Mutating a helical minibinder against a Fis family protein

A tyrosine on one of the target's helices lay amid the binding site, with nonpolar side chains nearby and acidic ones around the rim. The target was a putative Fis family transcriptional regulator from Mariprofundus ferrooxydans, and the binder was an 84-residue minibinder that met it with two helices. All structures and effects on binding were computed, not measured.

Target sequence: MPDETRRQRVLVVDDDPVQLEYYMAVLESDYDVMTAHSINDAIEMLRRGTPVDALASDMYLGRGRSGIDLLAWVGEHQPDLITRFVIISGNPVVDTGAYSVRVIMKPVDPGELLQSVSMLLEQGPEQTITAG

Starting binder: MSRRERRRRYERRRRSFRAFLRQFNIRMRELFEELENLEEGEEGRERRIWILQRISYAFSDLINLTPIMAREAREQAKDEAEEQ

Here is the predicted structure of the unmutated complex.
């Protein structure tokens, strides 16, 4: 049984601090939000075994790094998180490589972000969707 | 949701909005200064476009958050009035 006292945890990754604070402000009413300002910080958190239920990553992470690079790392090292991963992009054409993931377009609407995260978290093992 | 739960949610969101405004102010000052100092013409074109996009995203974020904050402030005022 999941810990009923633990809020679901969302890791948001973006090298722009304005965007990180925006995602925090939108999501924290419903989720425990963690932030990472670089791909290396995000990977470090995941390697340490930090419990993360969903990830939302900006497409551009600075220094030639991308959300697709993070997605590739997750697919290789923590593949269970692939179904809990969303890319946030200003470009409508996104090649996500070997994995099919949802893409949210910028500018990011608060309702769309909340709905996308909620949908990611509802995707679990077969037979886990309950009425309610 | 109870009034106590709404109060705690409102307080968290106020803190997050303040943190957003702090980063917004710092970042806009940096971007406006860089934009003003960029070379006109082709040399600075890609950087200018990138800066303008970042400014646009930040203002869209602000426009999305302020109605939420206004609505929740009105709800708090109503809750406080009913406690009287």
């Amino acid at each position: 049984m999941p810990d009923e006292t633990r809020r679901q945890r969302v890791l948001v990754v973006d090298d722009d601090p304005v965007q990180l604070e925006y995602y925090m402000a939108v999501l924290e009413s419903d989720y425990d939000v963690m932030t990472a300002h670089s791909i290396n910080d995000a990977i470090e958190m995941l390697r340490r075994g930090t419990p993360v239920d969903a990830l939302a990553s900006d497409m551009y992470l600075g220094r030639g790094r991308s959300g697709i690079d993070l997605l590739a790392w997750v697919g290789e090292h923590q593949p269970d998180l692939i179904t809990r991963f969303v890319i946030i992009s200003g470009n409508p054409v996104v090649d996500t490589g070997a994995y099919s993931v949802r893409v949210i377009m910028k500018p990011v609407d608060p309702g769309e972000l909340l709905q996308s995260v909620s949908m990611l978290l509802e995707q679990g093992p077969e037979q886990t969707i309950t009425a309610g | 949701m109870s009034r106590r739960e709404r109060r705690r949610r409102y307080e968290r969101r106020r803190r997050s909005f303040r943190a957003f405004l702090r980063q917004f102010n710092i970042r806009m000052r940096e971007l406006f200064e860089e934009l003003e100092n960029l070379e006109e013409g082709e040399e600075g074109r890609e950087r200018r476009i990138w800066i303008l996009q970042r400014i646009s995203y930040a203002f869209s974020d602000l426009i999305n958050l302020t109605p939420i904050m206004a609505r929740e402030a009105r709800e708090q005022a109503k809750d406080e009035a009913e406690e009287q």

Mutations below always refer to the binder, and each variant was built on and compared with the current lead, initially the starting design.

The first variant was R9→S + L65→Y. R9 had lain against target S29 and formed a salt bridge with D30, while L65 packed on target Y22 and A25. In silico, the pair lowered affinity sharply. S9 made no stable contact and Y65 kept only A25, so the larger ring may have fitted poorly beside Y22.

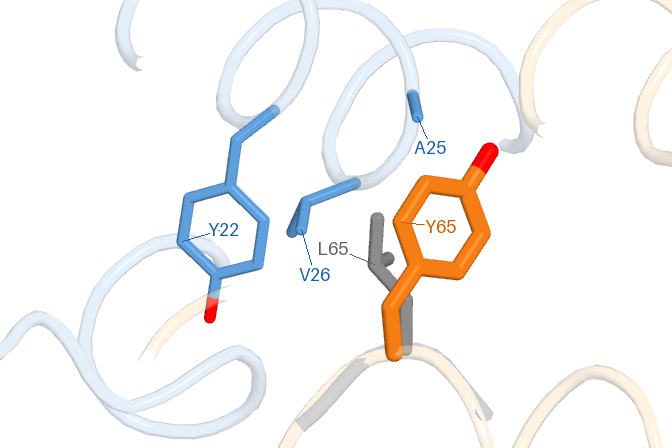
L65→Y near target Y22, A25 and V26, with the old side chain gray, the new one orange and target residues blue. Each close-up shows one of several predicted models, with close polar atoms joined by dashes; the discussion ignores those that don't recur across predictions.

In R12→Y + L65→H, the same leucine changed along with an arginine that sat near the like charge of target R7. The model expected binding to fall steeply. It found no reliable pose, leaving the contacts unknown, though polar histidine was plausibly a poor substitute on a nonpolar patch.

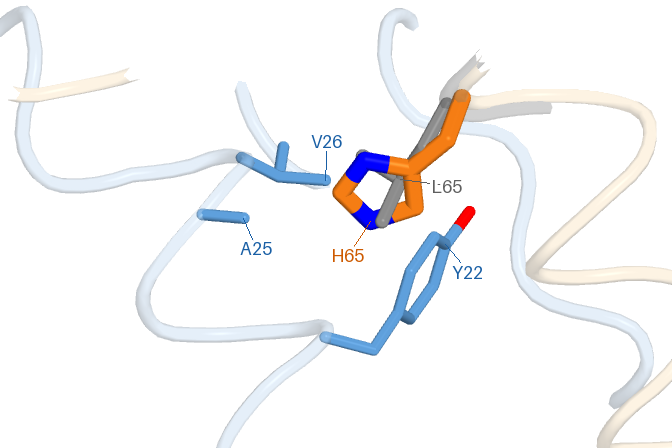
L65→H laid onto the earlier design's pose, with target Y22, A25 and V26.

A19→R + Q53→R replaced an alanine that grazed target E21 and a glutamine with no lasting target contact. With these introduced, we saw tighter predicted binding, and the variant became the current lead. R19 formed salt bridges with target E21 and E28, R53 stayed unengaged, and binder R13 gained a hydrogen bond to the backbone of target V26. Positive charge near the acidic rim may have helped, but neither mutation was tested alone.

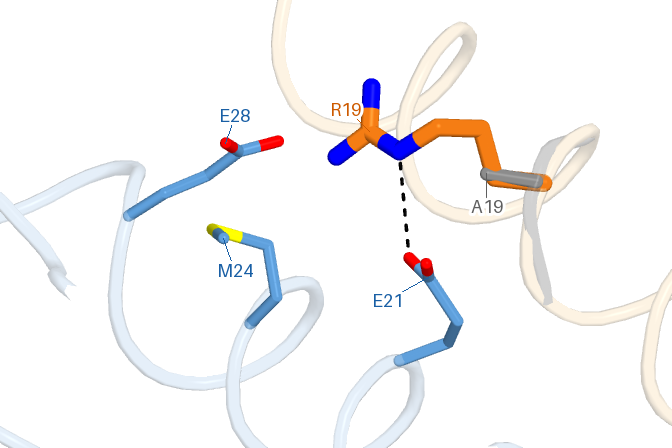
A19→R with target E21, M24 and E28.

S60→T + I68→P changed the residues resting on target P107 and P110, respectively. On this prediction, the pair made binding weaker. T60 still met P107, but P68 lost P110, and several first-helix contacts disappeared. Proline, which disrupts helices, was the likelier cause.

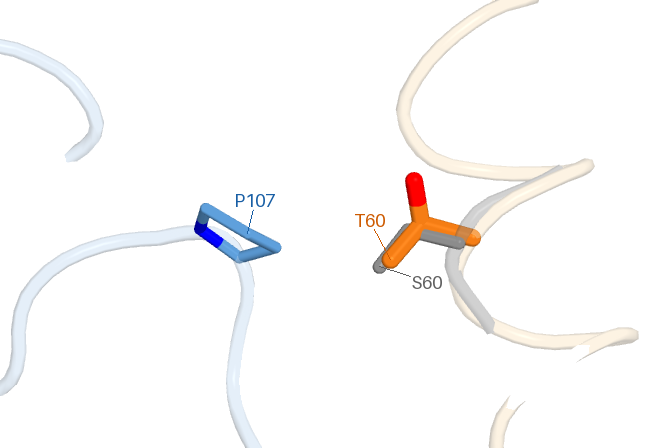
S60→T with target P107.

F20→I + L65→R altered both the ring spanning target V18, E21 and Y22 and the leucine on Y22 and A25. In silico, affinity dropped a long way. The binder adopted a different pose, with I20 touching only V18 and R65 lying on Y22 and hydrogen bonding to target Q19. Shrinking one hydrophobic side chain and charging another probably undid the central packing.

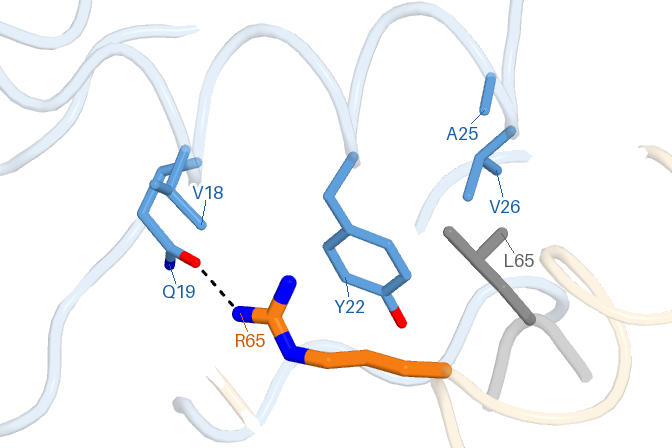
L65→R with target V18, Q19, Y22, A25 and V26.

R9→K + R19→K exchanged the arginines paired with target D30 and with E21 and E28. The model expected binding to hold, and the current lead stayed. K9 kept the D30 salt bridge, while K19 only brushed E21, suggesting that the bridges from position 19 were dispensable.

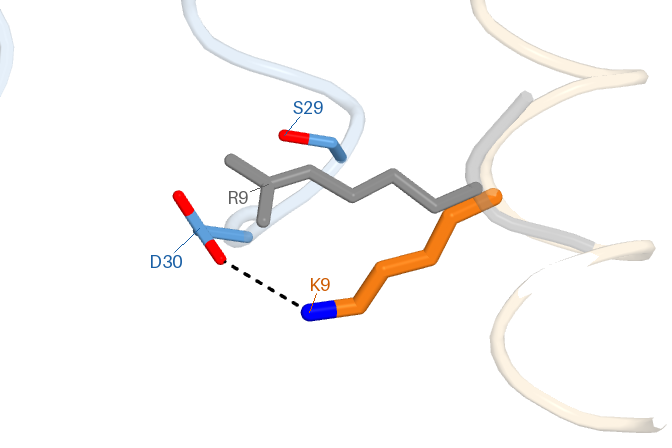
R9→K with target S29 and D30.

Next came R13→W + A58→L. R13 had hydrogen bonded to target S29 and the backbone of A25 and V26, and A58 had scarcely reached target V18 and Q19. Introducing both gave much looser predicted binding. W13 made just a backbone hydrogen bond to E28, L58 packed on V18, and binder S16 lost target A25 and E28. Either the lost polar contacts or the added bulk could have been responsible.

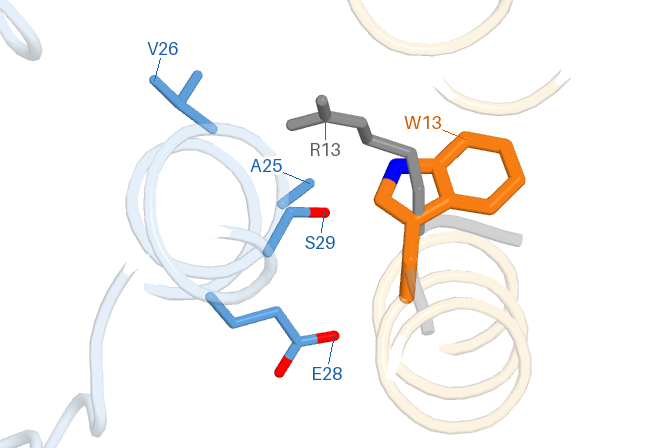
R13→W with target A25, V26, E28 and S29.

In Q23→M + D61→A, the glutamine had lain across target P17, V18 and E21, and the aspartate had packed on Y22 and hydrogen bonded to Q19. On this prediction, binding became stronger, and the variant took over as the current lead. M23 kept the same partners and A61 kept Y22. Binder Y57 gained a backbone hydrogen bond to target Q19 and packing on P107. Methionine may have better suited the proline and valine, and alanine may have avoided burying a charge, though their shares were unresolved.

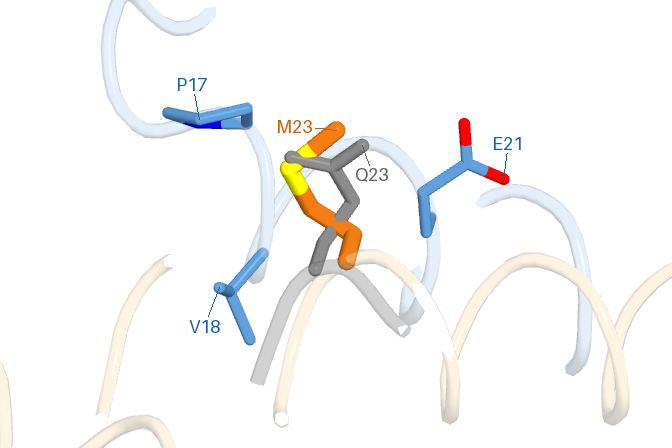
Q23→M with target P17, V18 and E21.

R19→H + F20→Y changed the arginine bridging to target E21 and the ring on V18, E21 and Y22. In silico, the pair lowered affinity. H19 hardly reached E21, while Y20 kept all its partners. Since lysine had lost that bridge without evident cost, the added hydroxyl was the stronger suspect.

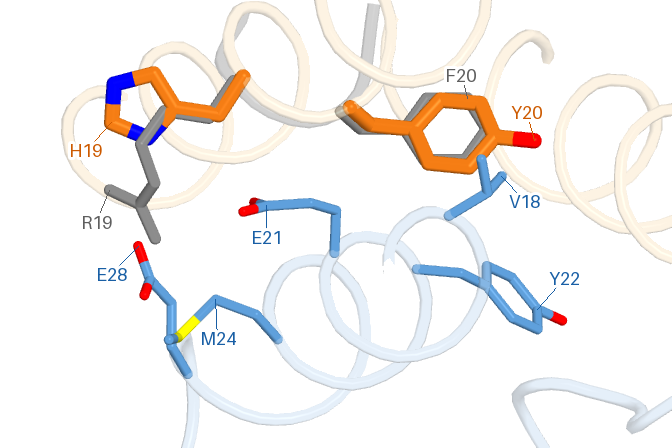
R19→H + F20→Y with target V18, E21, Y22, M24 and E28.

F20→W + R27→K changed that ring again, plus an arginine lying on target P17 and V18. The model expected binding to fall. Both kept their partners and W20 added a hydrogen bond to the V18 backbone, but binder R9 lost target S29 and D30. The larger ring may have displaced the helix.

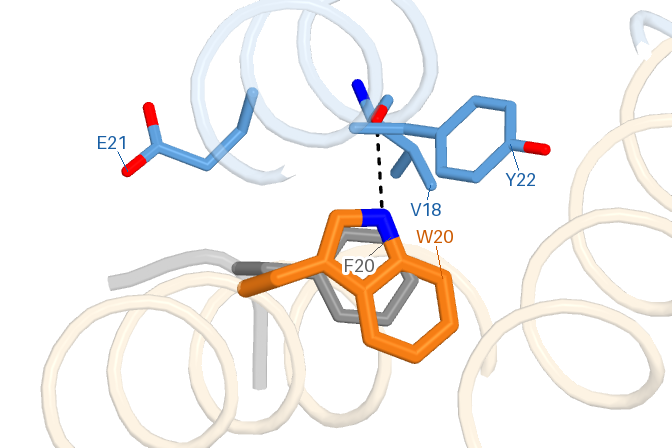
F20→W with target V18, E21 and Y22.

F20→Q + L65→M replaced two hydrophobic neighbors of target Y22. With both introduced, predicted binding was far looser. Q20 retained only Y22, M65 kept Y22 and A25, and binder Y57 lost target P107. A polar amide probably could not replace the ring's broad packing, although methionine might also have contributed.

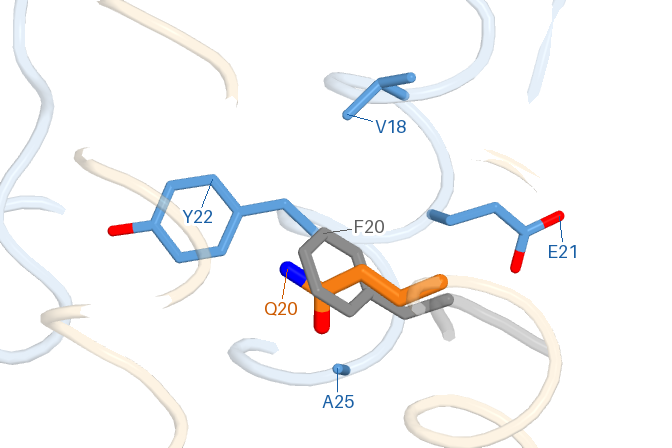
F20→Q with target V18, E21, Y22 and A25.

R9→I + R54→T removed the arginine on target S29 and D30 and another that bridged to D15 and lay against D16. On this prediction, binding was essentially no different, so the variant was not kept. I9 touched S29 and T54 just grazed D16. Both salt bridges were gone, perhaps cheaply because water competes for such peripheral charges.

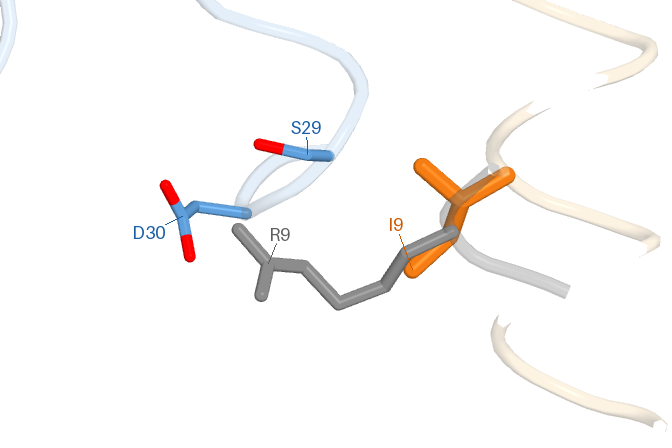
R9→I with target S29 and D30.

R9→N + Y57→N changed the same rim arginine and a tyrosine that packed on target K106 and P107 and made a backbone hydrogen bond to Q19. In silico, affinity was about unchanged. N9 touched S29, and N57 kept only the hydrogen bond, suggesting that the ring's packing added little.

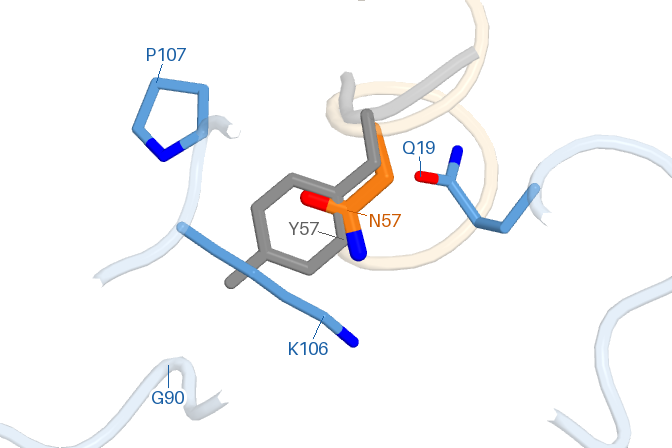
Y57→N with target Q19, G90, K106 and P107.

In R9→L + N64→P, the partner of target S29 and D30 changed along with an asparagine that packed on Y22 and P110 and hydrogen bonded to Y22 and the V108 backbone. The model expected binding to fall. L9 kept S29 and P64 kept only P110. Given the tolerance at position 9, lost hydrogen bonds or helix distortion at 64 seemed the better explanation.

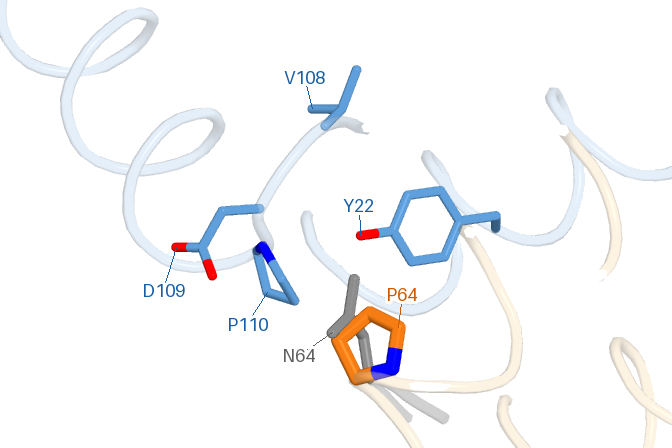
N64→P with target Y22, V108, D109 and P110.

R9→K + R19→E altered the arginines bridging to target D30 and E21. When these were introduced, predicted binding stayed steady. K9 preserved its bridge and E19 made only glancing contact with E21. Even charge reversal was tolerated, so the contacts at 19 did not readily explain the earlier gain.

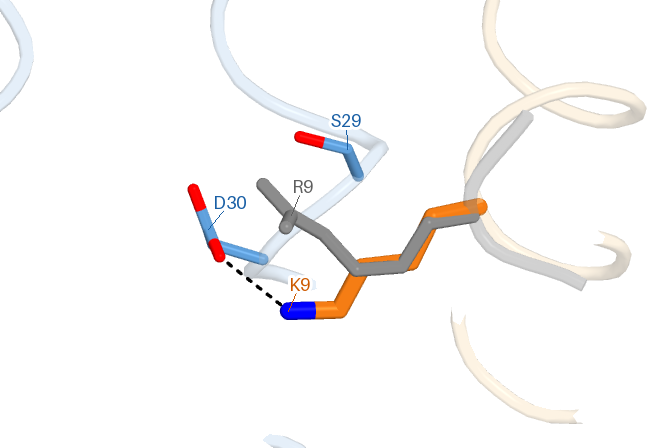
R9→K with target S29 and D30.

R12→F + A61→F replaced an arginine near target R7 that hydrogen bonded to the E28 backbone, and the alanine on Y22. On this prediction, binding became much weaker. F12 met target S29 and F61 met Q19 and Y22, but binder R27 and R54 lost their packing on target P17 and D16. A ring at 61 may have wedged the surfaces apart.

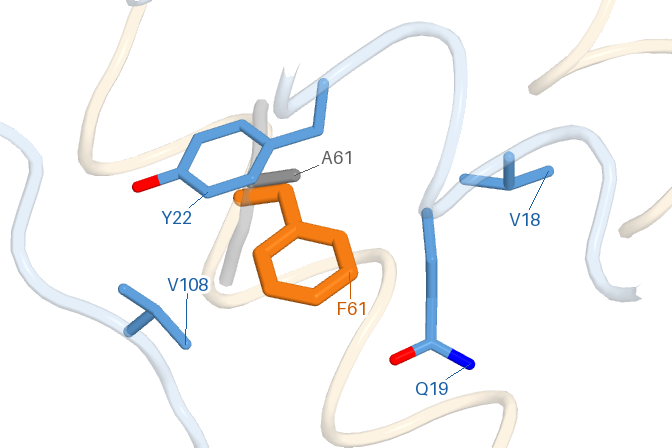
A61→F with target V18, Q19, Y22 and V108.

S16→A + A61→L changed that alanine again, with a serine that touched target M24 and A25 and hydrogen bonded to E28. In silico, affinity fell heavily. A16 kept only A25 and L61 still met Y22, while binder R27 lost target P17 and R54 lost D15 and D16. The recurring losses suggested crowding at 61, though the missing serine hydroxyl could also have mattered.

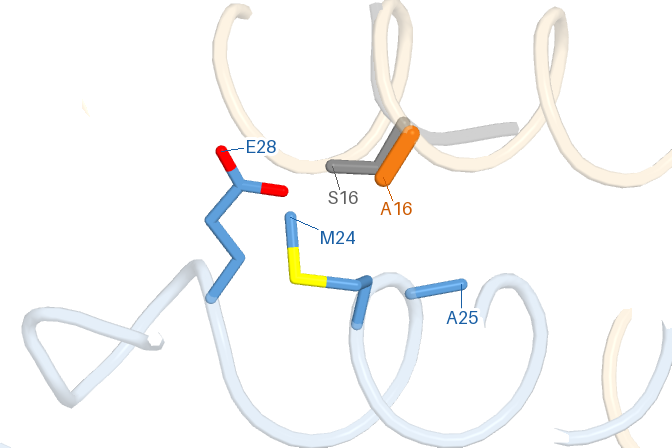
S16→A with target M24, A25 and E28.

R9→A + S60→A trimmed the arginine on target S29 and D30 and a serine then only skimming P107. The model expected binding to hold, and the current lead stood. A60 packed on P107 while A9 had no stable partner, again implying that position 9 contributed little.

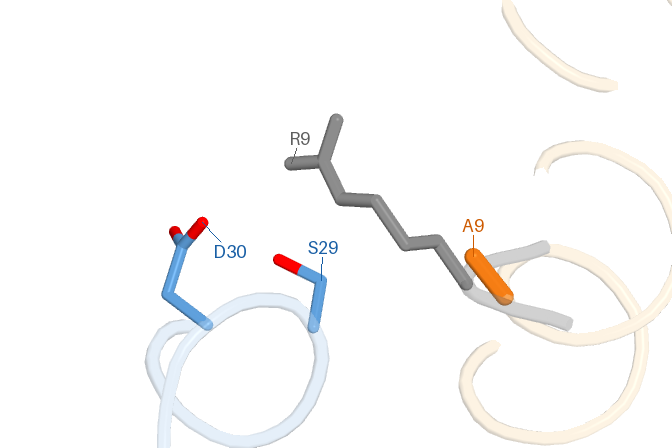
R9→A with target S29 and D30.

The best design carried A19→R + Q23→M + Q53→R + D61→A. It had a confidently modelled interface and was predicted to bind better than the start.

Final binder: MSRRERRRRYERRRRSFRRFLRMFNIRMRELFEELENLEEGEEGRERRIWILRRISYAFSALINLTPIMAREAREQAKDEAEEQ

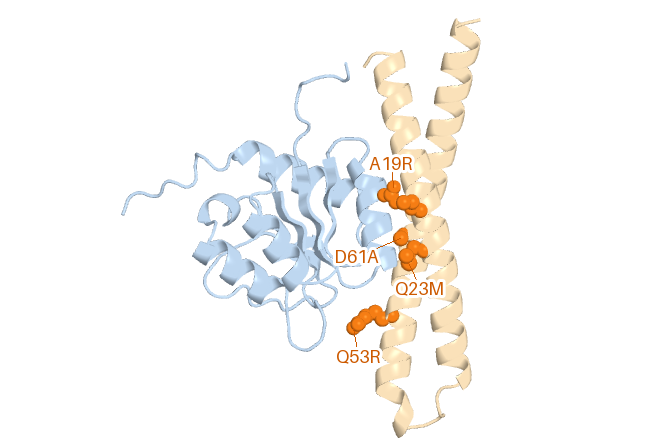
The whole final complex, with the target pale blue, the binder pale orange and side chains differing from the start as orange spheres.

The predictions favored close, mostly nonpolar packing around target V18, Y22 and A25. That meant phenylalanine at binder position 20 and leucine at 65, where every variant with a replacement fared worse, together with methionine at 23 and a small alanine at 61. They also favored keeping the hydrogen bonding of binder R13 and S16 near the end of the target helix, N64 between target Y22 and V108, and I68 on target P110. Because mutations came in pairs, these individual preferences remained inferences.

Binder positions 9, 19, 54, 57 and 60 accepted substitutions with little predicted change, so the rim salt bridges appeared optional. The predictions argued against bulk at 61, proline at 64 or 68, and larger or more polar side chains at 20 and 65.